# Mutations in a nanobody against a DUF1643 domain-containing protein

The nanobody covered a surface of helices and loops on its target, a DUF1643 domain-containing protein, where aromatic and aliphatic side chains lay alongside polar and charged ones. All structures and binding outcomes described here were computed, with no experimental measurements behind them.

Target sequence: MSAIISECGKYRYRLDRDCSPPFEGSKVYAYFGVNPSTADASTDDATVRKWRGFTERNGGHRFIVGNVFCYRATDVKELRKVDDPFGPESVDYFQSILAEADILVPCWGSLSKLPKHLRGCPPQLLQWMLRSGKPVMCFGLTRCDQPKHPLMLGYDTPLQELAGSW

Starting nanobody: EVQLVESGGGVVQPGRSLRLSCAASGFDLIESTMHWVRQAPGKGLEWIGNIGFLLYRNYNPSLKSLVTISRDDSTNTLYLQMNSLRAEDTAIYYCARTTRGPDRDVSYFDSWGKGTLVTVSS

Folding the sequences together gives this model.
């Protein structure tokens, strides 16, 4: 297990977790939430445990966690006061995650909890994923057509394909 | 080779609106943070705002209600919309790029246009 955290400690650009050794046909999954928590990067929280469970059940041997915003905050509303919610290396790490993963899974949930000026960002990241040529999957859509967050979902929830032009 | 070319400057009456353009070549705007900066006669550089990853925008608080930054990725062109222009908005307007570093520190801007002059005069 590892995490890429900025020198100033304010940003987490990626988090990596192994589920098993690679096996024939196994996949690397990349999940994208809203922003990282301030919890210790060496300890899995409830959401990371959910991503592990889904990865294992869907033929994955490893997963990567990215986010729309890389700024570490427990409450997403703290992003309202932040001048740079991405951090200086966010583009490079986002591109490296896209290159490394086999399957991309946006899962940031409803945009209504975001500060209003940031609500345009998750759809833009989705367009980057769709342009990558990699499969883009989700756990379903909210009533506002956003990819569901996995925390409250049972493991029997299927991954489904996101088509372009969303 | 990275190039930035501003246009749309000129003489404009107070109270009017003006849109400046910055044509970019040698890189894609979507991969960089782009800035507008101005310099009034006899003054230092004043950062106006930027647009970056995922169309995230920041503005100088003193100008926030008067300006809008946008871009058109299909033409690789950056825009500055300025409204309710005043004589104090007379300046040379520059577009600039950064690929890394603090968003508002002009010492980190790695490419600059030559500027376009806006004169607000009655």
């Amino acid at each position: 297990m590892s995490a890429i955290i900025s020198e100033c400690g304010k940003y987490r650009y990626r988090l990596d977790r192994d589920c098993s050794p690679p096996f024939e046909g196994s996949k690397v999954y990349a999940y994208f939430g809203v922003n990282p928590s301030t919890a210790d990067a060496s300890t899995d929280d409830a959401t990371v445990r959910k991503w592990r469970g889904f990865t294992e059940r869907n033929g994955g041997h490893r997963f990567i966690v990215g986010n729309v915003f890389c700024y570490r905050a427990t409450d997403v509303k703290e992003l309202r006061k932040v001048d740079d919610p991405f951090g200086p290396e966010s583009v490079d790490y986002f591109q490296s995650i896209l290159a490394e993963a086999d399957i991309l899974v946006p899962c940031w949930g409803s945009l209504s909890k975001l500060p209003k000026h940031l609500r345009g960002c998750p759809p833009q990241l989705l367009q980057w994923m769709l342009r990558s040529g990699k499969p883009v999957m989700c756990f379903g859509l909210t009533r506002c057509d956003q990819p569901k967050h996995p925390l409250m979902l049972g493991y029997d929830t299927p991954l489904q394909e996101l088509a372009g032009s969303w | 080779e990275v190039q930035l070319v501003e246009s749309g400057g000129g003489v404009v009456q107070p109270g009017r609106s003006l849109r400046l353009s910055c044509a970019a070549s040698g890189f894609d705007l979507i991969e960089s943070t782009m800035h507008w900066v101005r310099q009034a006669p006899g003054k230092g550089l004043e950062w106006i705002g930027n647009i970056g990853f995922l169309l995230y925008r920041n503005y100088n608080p003193s100008l926030k209600s008067l300006v809008t930054i946008s871009r058109d990725d299909s033409t690789n062109t950056l825009y500055l919309q300025m409204n309710s222009l005043r004589a104090e908005d007379t300046a040379i307007y520059y577009c600039a790029r950064t690929t890394r570093g603090p968003d508002r520190d002009v010492s980190y801007f790695d490419s600059w246009g030559k500027g376009t002059l806006v004169t607000v005069s009655s």

Residues are numbered sequentially along each chain, without an antibody numbering scheme. At the start, binder CDR2 residues F53, L54, L55 and Y56 lay across a patch that included target F86, V91, F94, C121, Q124, L125 and W128. CDR1 also reached target W128, while CDR3 approached target D84 and D92.

## 1. R100N

R100N, in CDR3, left predicted binding essentially unchanged from the starting design. The arginine had formed a salt bridge with target D92, whereas the shorter, neutral asparagine made no persistent contact. The bridge therefore seemed to contribute little in this setting. The starting design was retained.

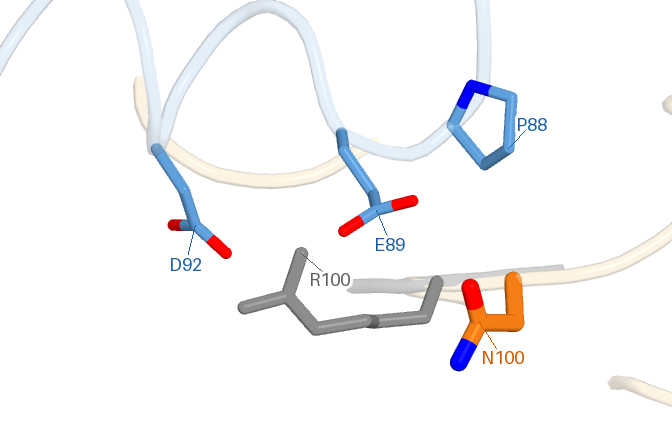
R100N near target P88, E89 and D92, with the old side chain in gray, the new one in orange and target residues in blue. Here and below, any dashes link polar atoms that lie close in one sampled model; the description keeps to bonds found in a majority of the models.

## 2. N58Q and P102L

Together, N58Q in CDR2 and P102L in CDR3 strengthened predicted binding. Binder N58 had only grazed target D83, but the longer glutamine hydrogen-bonded to it, including to its backbone. Binder L102 rested against target D84, where proline had made no lasting contact, and binder D103 no longer sat near the like charge of D84. Any of these changes could have helped, and both mutations were carried forward.

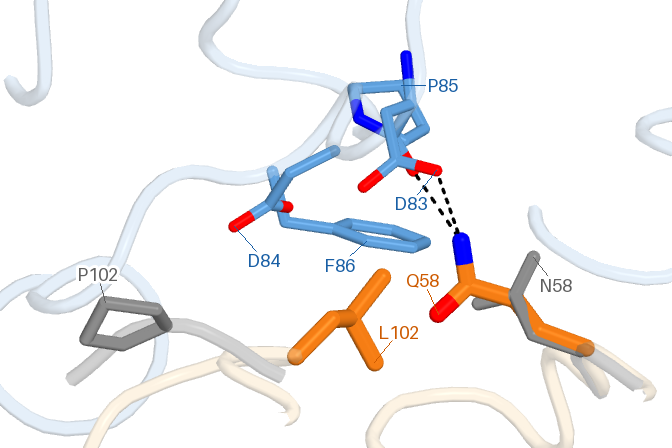
P102L and N58Q with target D83, D84, P85 and F86, the old binder overlaid on the new pose.

## 3. I30Y, F53M and L54V

The mutant combining I30Y in CDR1 with F53M and L54V in CDR2 was far inferior by the score to the best design so far. Binder I30 had touched target W128, F53 had met F86, V91, F94 and W128, and L54 had met F86, C121, Q124 and L125. The mutant could not be placed reliably on the target. Disrupted hydrophobic packing was a plausible cause, although the three effects could not be separated.

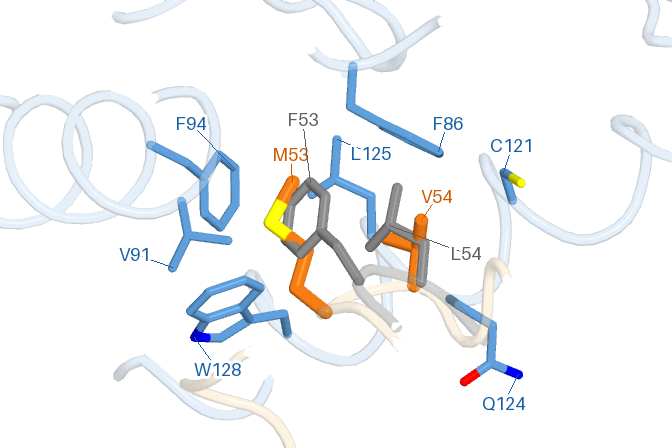
L54V and F53M with target F86, V91, F94, L125 and W128.

## 4. F53E

F53E made predicted binding much weaker. The phenylalanine had sat among target F86, V91, F94 and W128, and with glutamate no dependable binding arrangement emerged. Burying a carboxylate among nonpolar groups is costly, which, together with the loss of the ring, probably explained the result.

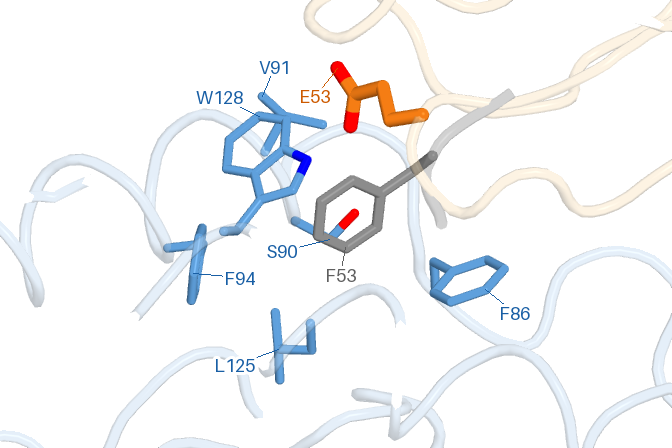
F53E overlaid on the earlier pose, with target F86, V91, F94 and W128.

## 5. I30R

With I30R in CDR1, predicted binding was stronger. Arginine kept the contact that isoleucine had made with target W128, although it brought a positive charge near target R131. Elsewhere, binder E31 gained a hydrogen bond to target Q95, and binder F53 reached target S90. These additions, or a favorable pairing of arginine with the tryptophan ring, may have outweighed the repulsion. R30 was kept.

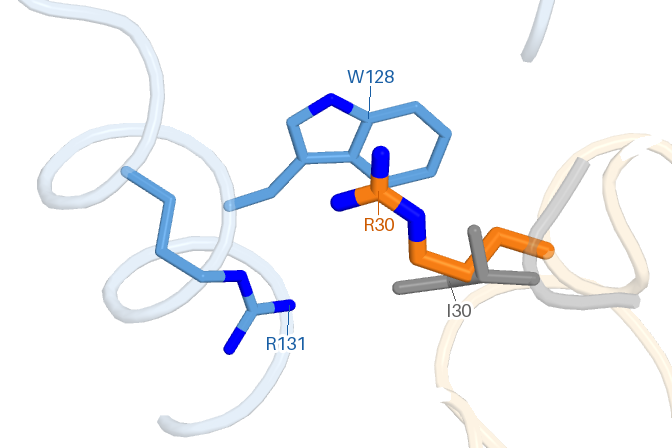
I30R beside target W128 and R131.

## 6. E31T

E31T, at the neighboring CDR1 position, gave a mutant that was far inferior by the score. The glutamate had lain against target V91 and hydrogen-bonded to Q95, while the mutant's placement was uncertain. Losing that bond, or the negative charge beside binder R30, may have been costly in this particular background.

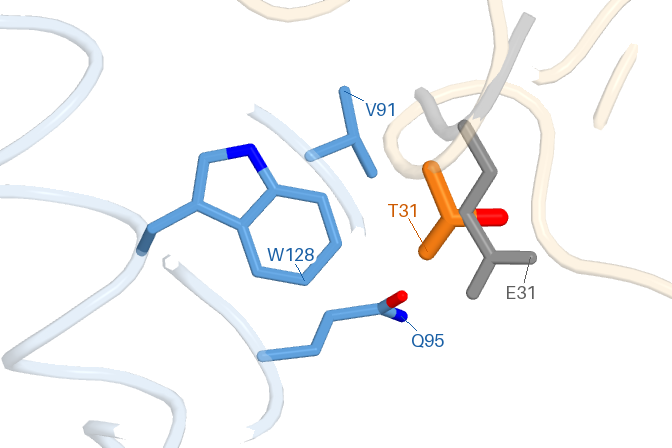
E31T with target V91, Q95 and W128.

## 7. L54V

L54V on its own greatly weakened predicted binding. Leucine had reached target F86, C121, Q124 and L125, but the valine mutant yielded no trustworthy model of the complex. Valine is also hydrophobic, yet it is shorter and branches nearer the backbone, suggesting that shape mattered at this CDR2 position.

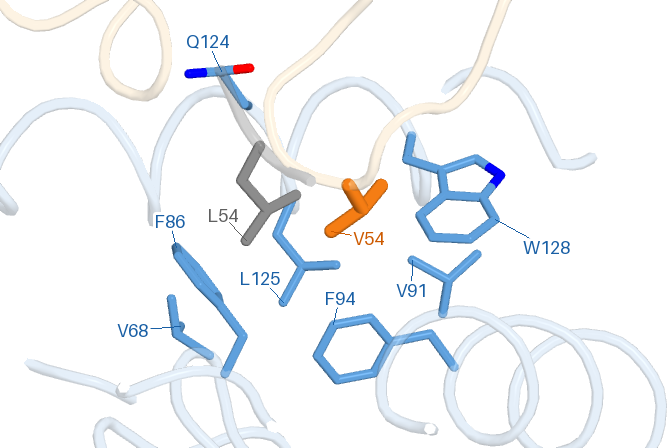
L54V with target V68, F86, Q124 and L125.

## 8. T98G

The CDR3 mutation T98G was superior by the score and became part of the best design so far. Neither threonine nor glycine made sustained contact with the target, so the contacts did not explain the gain. Glycine may have let the loop adopt a more suitable conformation.

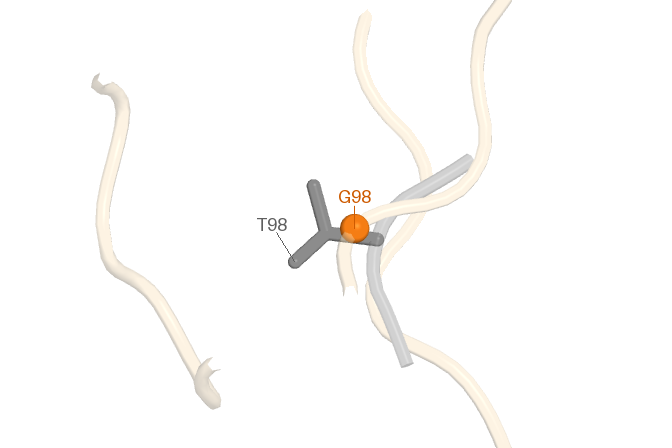
T98G, with no target residue near enough to be drawn.

## 9. L54D and Q58M

Pairing L54D with Q58M in CDR2 produced much weaker predicted binding, and the nanobody adopted a different pose. Binder residue 54 left its site by target F86 and L125 and merely brushed Q127, L130 and G164. Binder residue 58 traded its hydrogen bond to the backbone of target D83 for contacts with P123, L126 and Q146. Either the charge introduced at a hydrophobic site or the loss of the glutamine amide could have driven the shift.

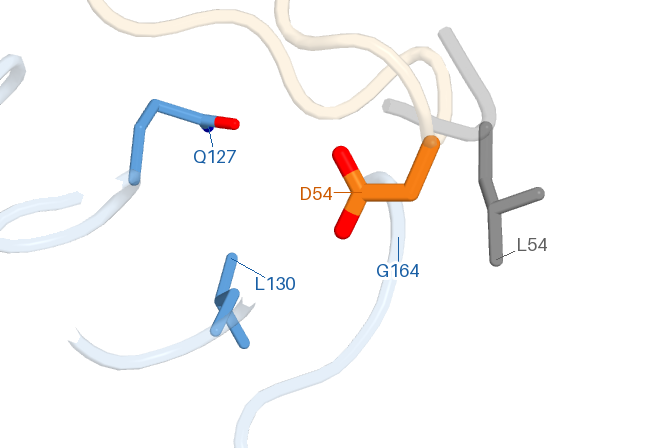
L54D with target Q127, L130 and G164, the old binder overlaid on the new pose.

## 10. R30E, E31T and R100K

R30E and E31T in CDR1, combined with R100K in CDR3, made predicted binding stronger, and all three were carried forward. Binder E30 stayed against target W128, added a hydrogen bond to it, and formed a salt bridge with R131 where like charges had faced each other. Binder T31 gave up the hydrogen bond to target Q95 and nestled against V91 and W128. Whereas binder R100 had only skimmed target P88, lysine lay against it and formed salt bridges with E89 and D92.

No single mutation could be credited. E31T had been very damaging beside binder R30, so its effect appeared to depend on the accompanying mutations, perhaps because E30 preserved a negative charge in this part of CDR1.

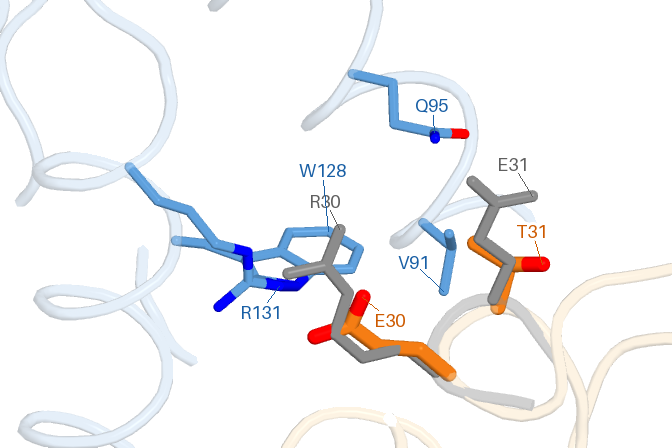
E31T and R30E with target V91, Q95, W128 and R131.

## 11. L54V, L55D and L102V

The mutant carrying L54V and L55D in CDR2 and L102V in CDR3 was inferior by the score. Both valines retained the leucines' target partners, but D55 scarcely reached target Q124, on which L55 had rested. Binder F53 gained target L125 and lost S90, while CDR1 lost its hydrogen bond to target W128 and its contact with V91. The altered side chains may have changed how the whole nanobody was seated.

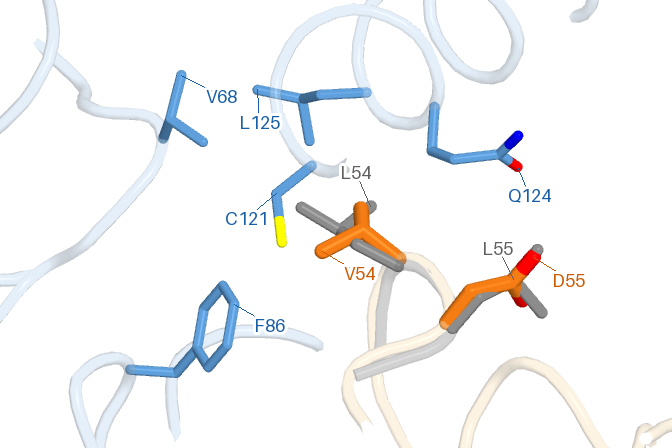
L54V and L55D with target F86, C121, Q124 and L125.

## 12. L54W

Predicted binding was far weaker with L54W. Tryptophan still touched target F86, C121 and L125, but no longer Q124. Binder F53 also lost target F86, binder E30 its hydrogen bond to W128, and binder T31 its contact with V91. The bulky ring probably pushed neighboring parts of the interface out of place.

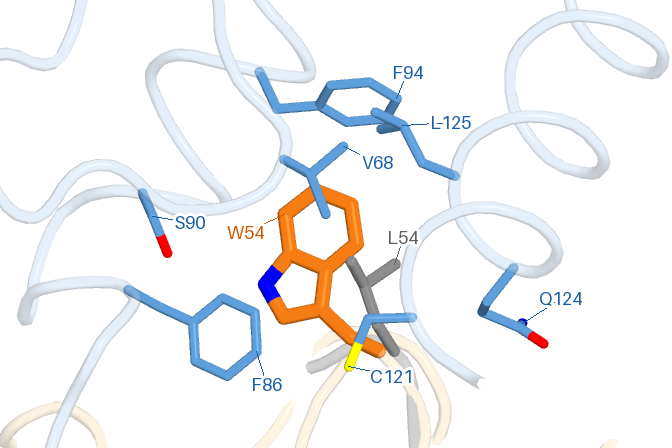
L54W with target F86, F94, C121, Q124 and L125.

## 13. L54N

By the score, L54N was far inferior to the best design so far. The leucine's packing against target F86, C121, Q124 and L125 gave way to a complex that could not be modelled with confidence. Asparagine resembles leucine in outline but is polar, which suggested that this site needed hydrophobic character as well as a matching shape.

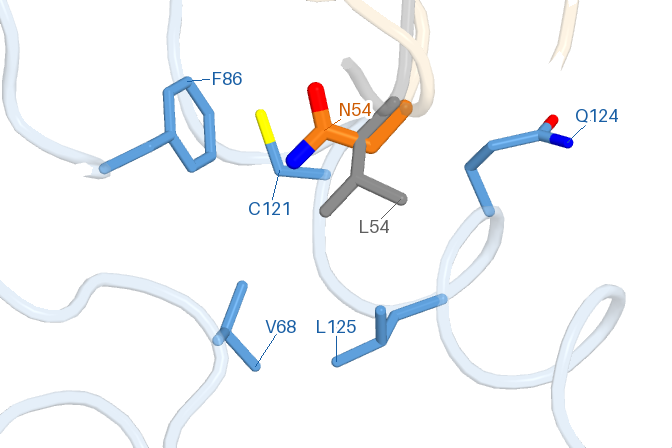
L54N with target V68, F86, C121, Q124 and L125.

## 14. E30I, L54V and L102F

E30I, L54V and L102F, one in each CDR, sharply weakened predicted binding. Binder I30 remained on target W128 but could form neither the hydrogen bond to it nor the salt bridge with R131. Binder V54 kept the leucine's partners, F102 reached target F86 as well as D84, and F53 gained target L125. However, binder T31 lost target V91, and salt bridges from binder K100 to target D92 and from binder R104 to target D83 disappeared. The added nonpolar contacts apparently did not compensate.

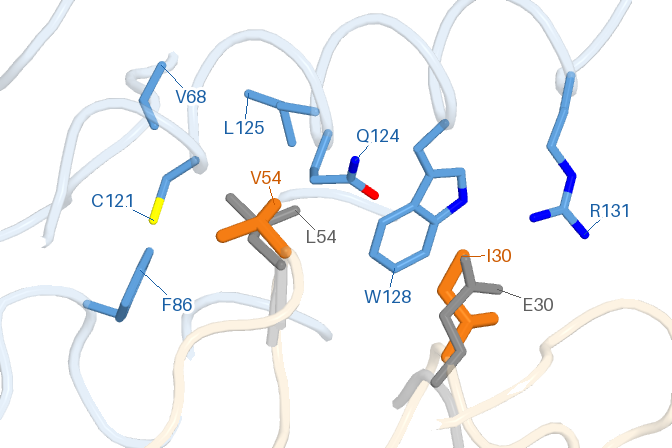
L54V and E30I with target F86, C121, L125, W128 and R131.

## 15. E30I

E30I alone gave weaker predicted binding. Isoleucine preserved the packing against target W128 but lost the hydrogen bond to it and the salt bridge with R131, and binder T31 again parted from target V91. This supported a role for the glutamate's polar interactions. The decline was smaller than in mutant 14, implying that L54V, L102F or both had added to the loss there.

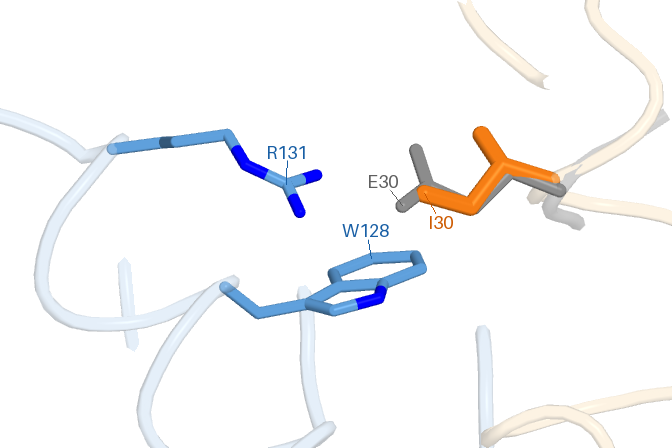
E30I beside target W128 and R131.

## The final design and the target's preferences

The best design overall was mutant 10, which differed from the start by I30E, E31T, N58Q, T98G, R100K and P102L. Its predicted binding was far stronger than that of the starting nanobody, and its interface was modelled with confidence.

Final nanobody: EVQLVESGGGVVQPGRSLRLSCAASGFDLETSTMHWVRQAPGKGLEWIGNIGFLLYRQYNPSLKSLVTISRDDSTNTLYLQMNSLRAEDTAIYYCARGTKGLDRDVSYFDSWGKGTLVTVSS

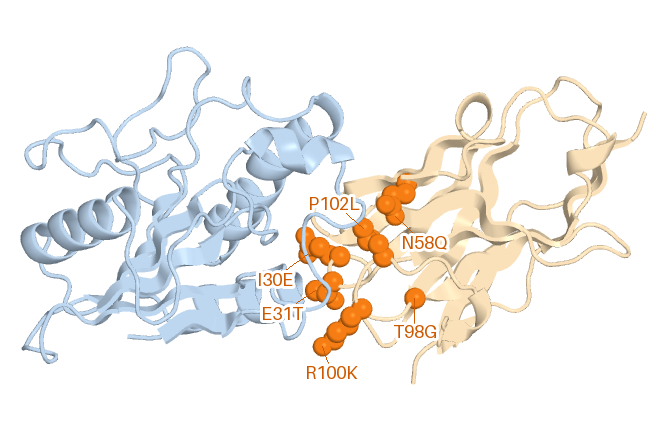
The final complex, with the target in pale blue, the binder in pale orange and side chains that differ from the start as orange spheres.

The predictions favored a hydrophobic CDR2 core, with an aromatic F53 among target F86, V91, F94 and W128, and leucine at position 54 against target F86, C121, Q124 and L125. Binder L55 and Y56 extended this patch, although neither was mutated alone.

Around that core, they favored complementary charges and hydrogen bonds: an acidic binder E30 by target W128 and R131, basic K100 by target E89 and D92, and Q58 and R104 by target D83. Binder T31 and L102 added packing, and G98 helped without steady contact. The residues at positions 31, 58, 100 and 102 were gained only in combinations, so their separate contributions remained uncertain.

The changes to avoid, on these predictions, were an acidic residue at binder position 53, T31 introduced alone beside R30, and a return from E30 to isoleucine. Above all, every mutant that replaced L54, whether with a smaller, larger, polar or charged residue, had weaker predicted binding.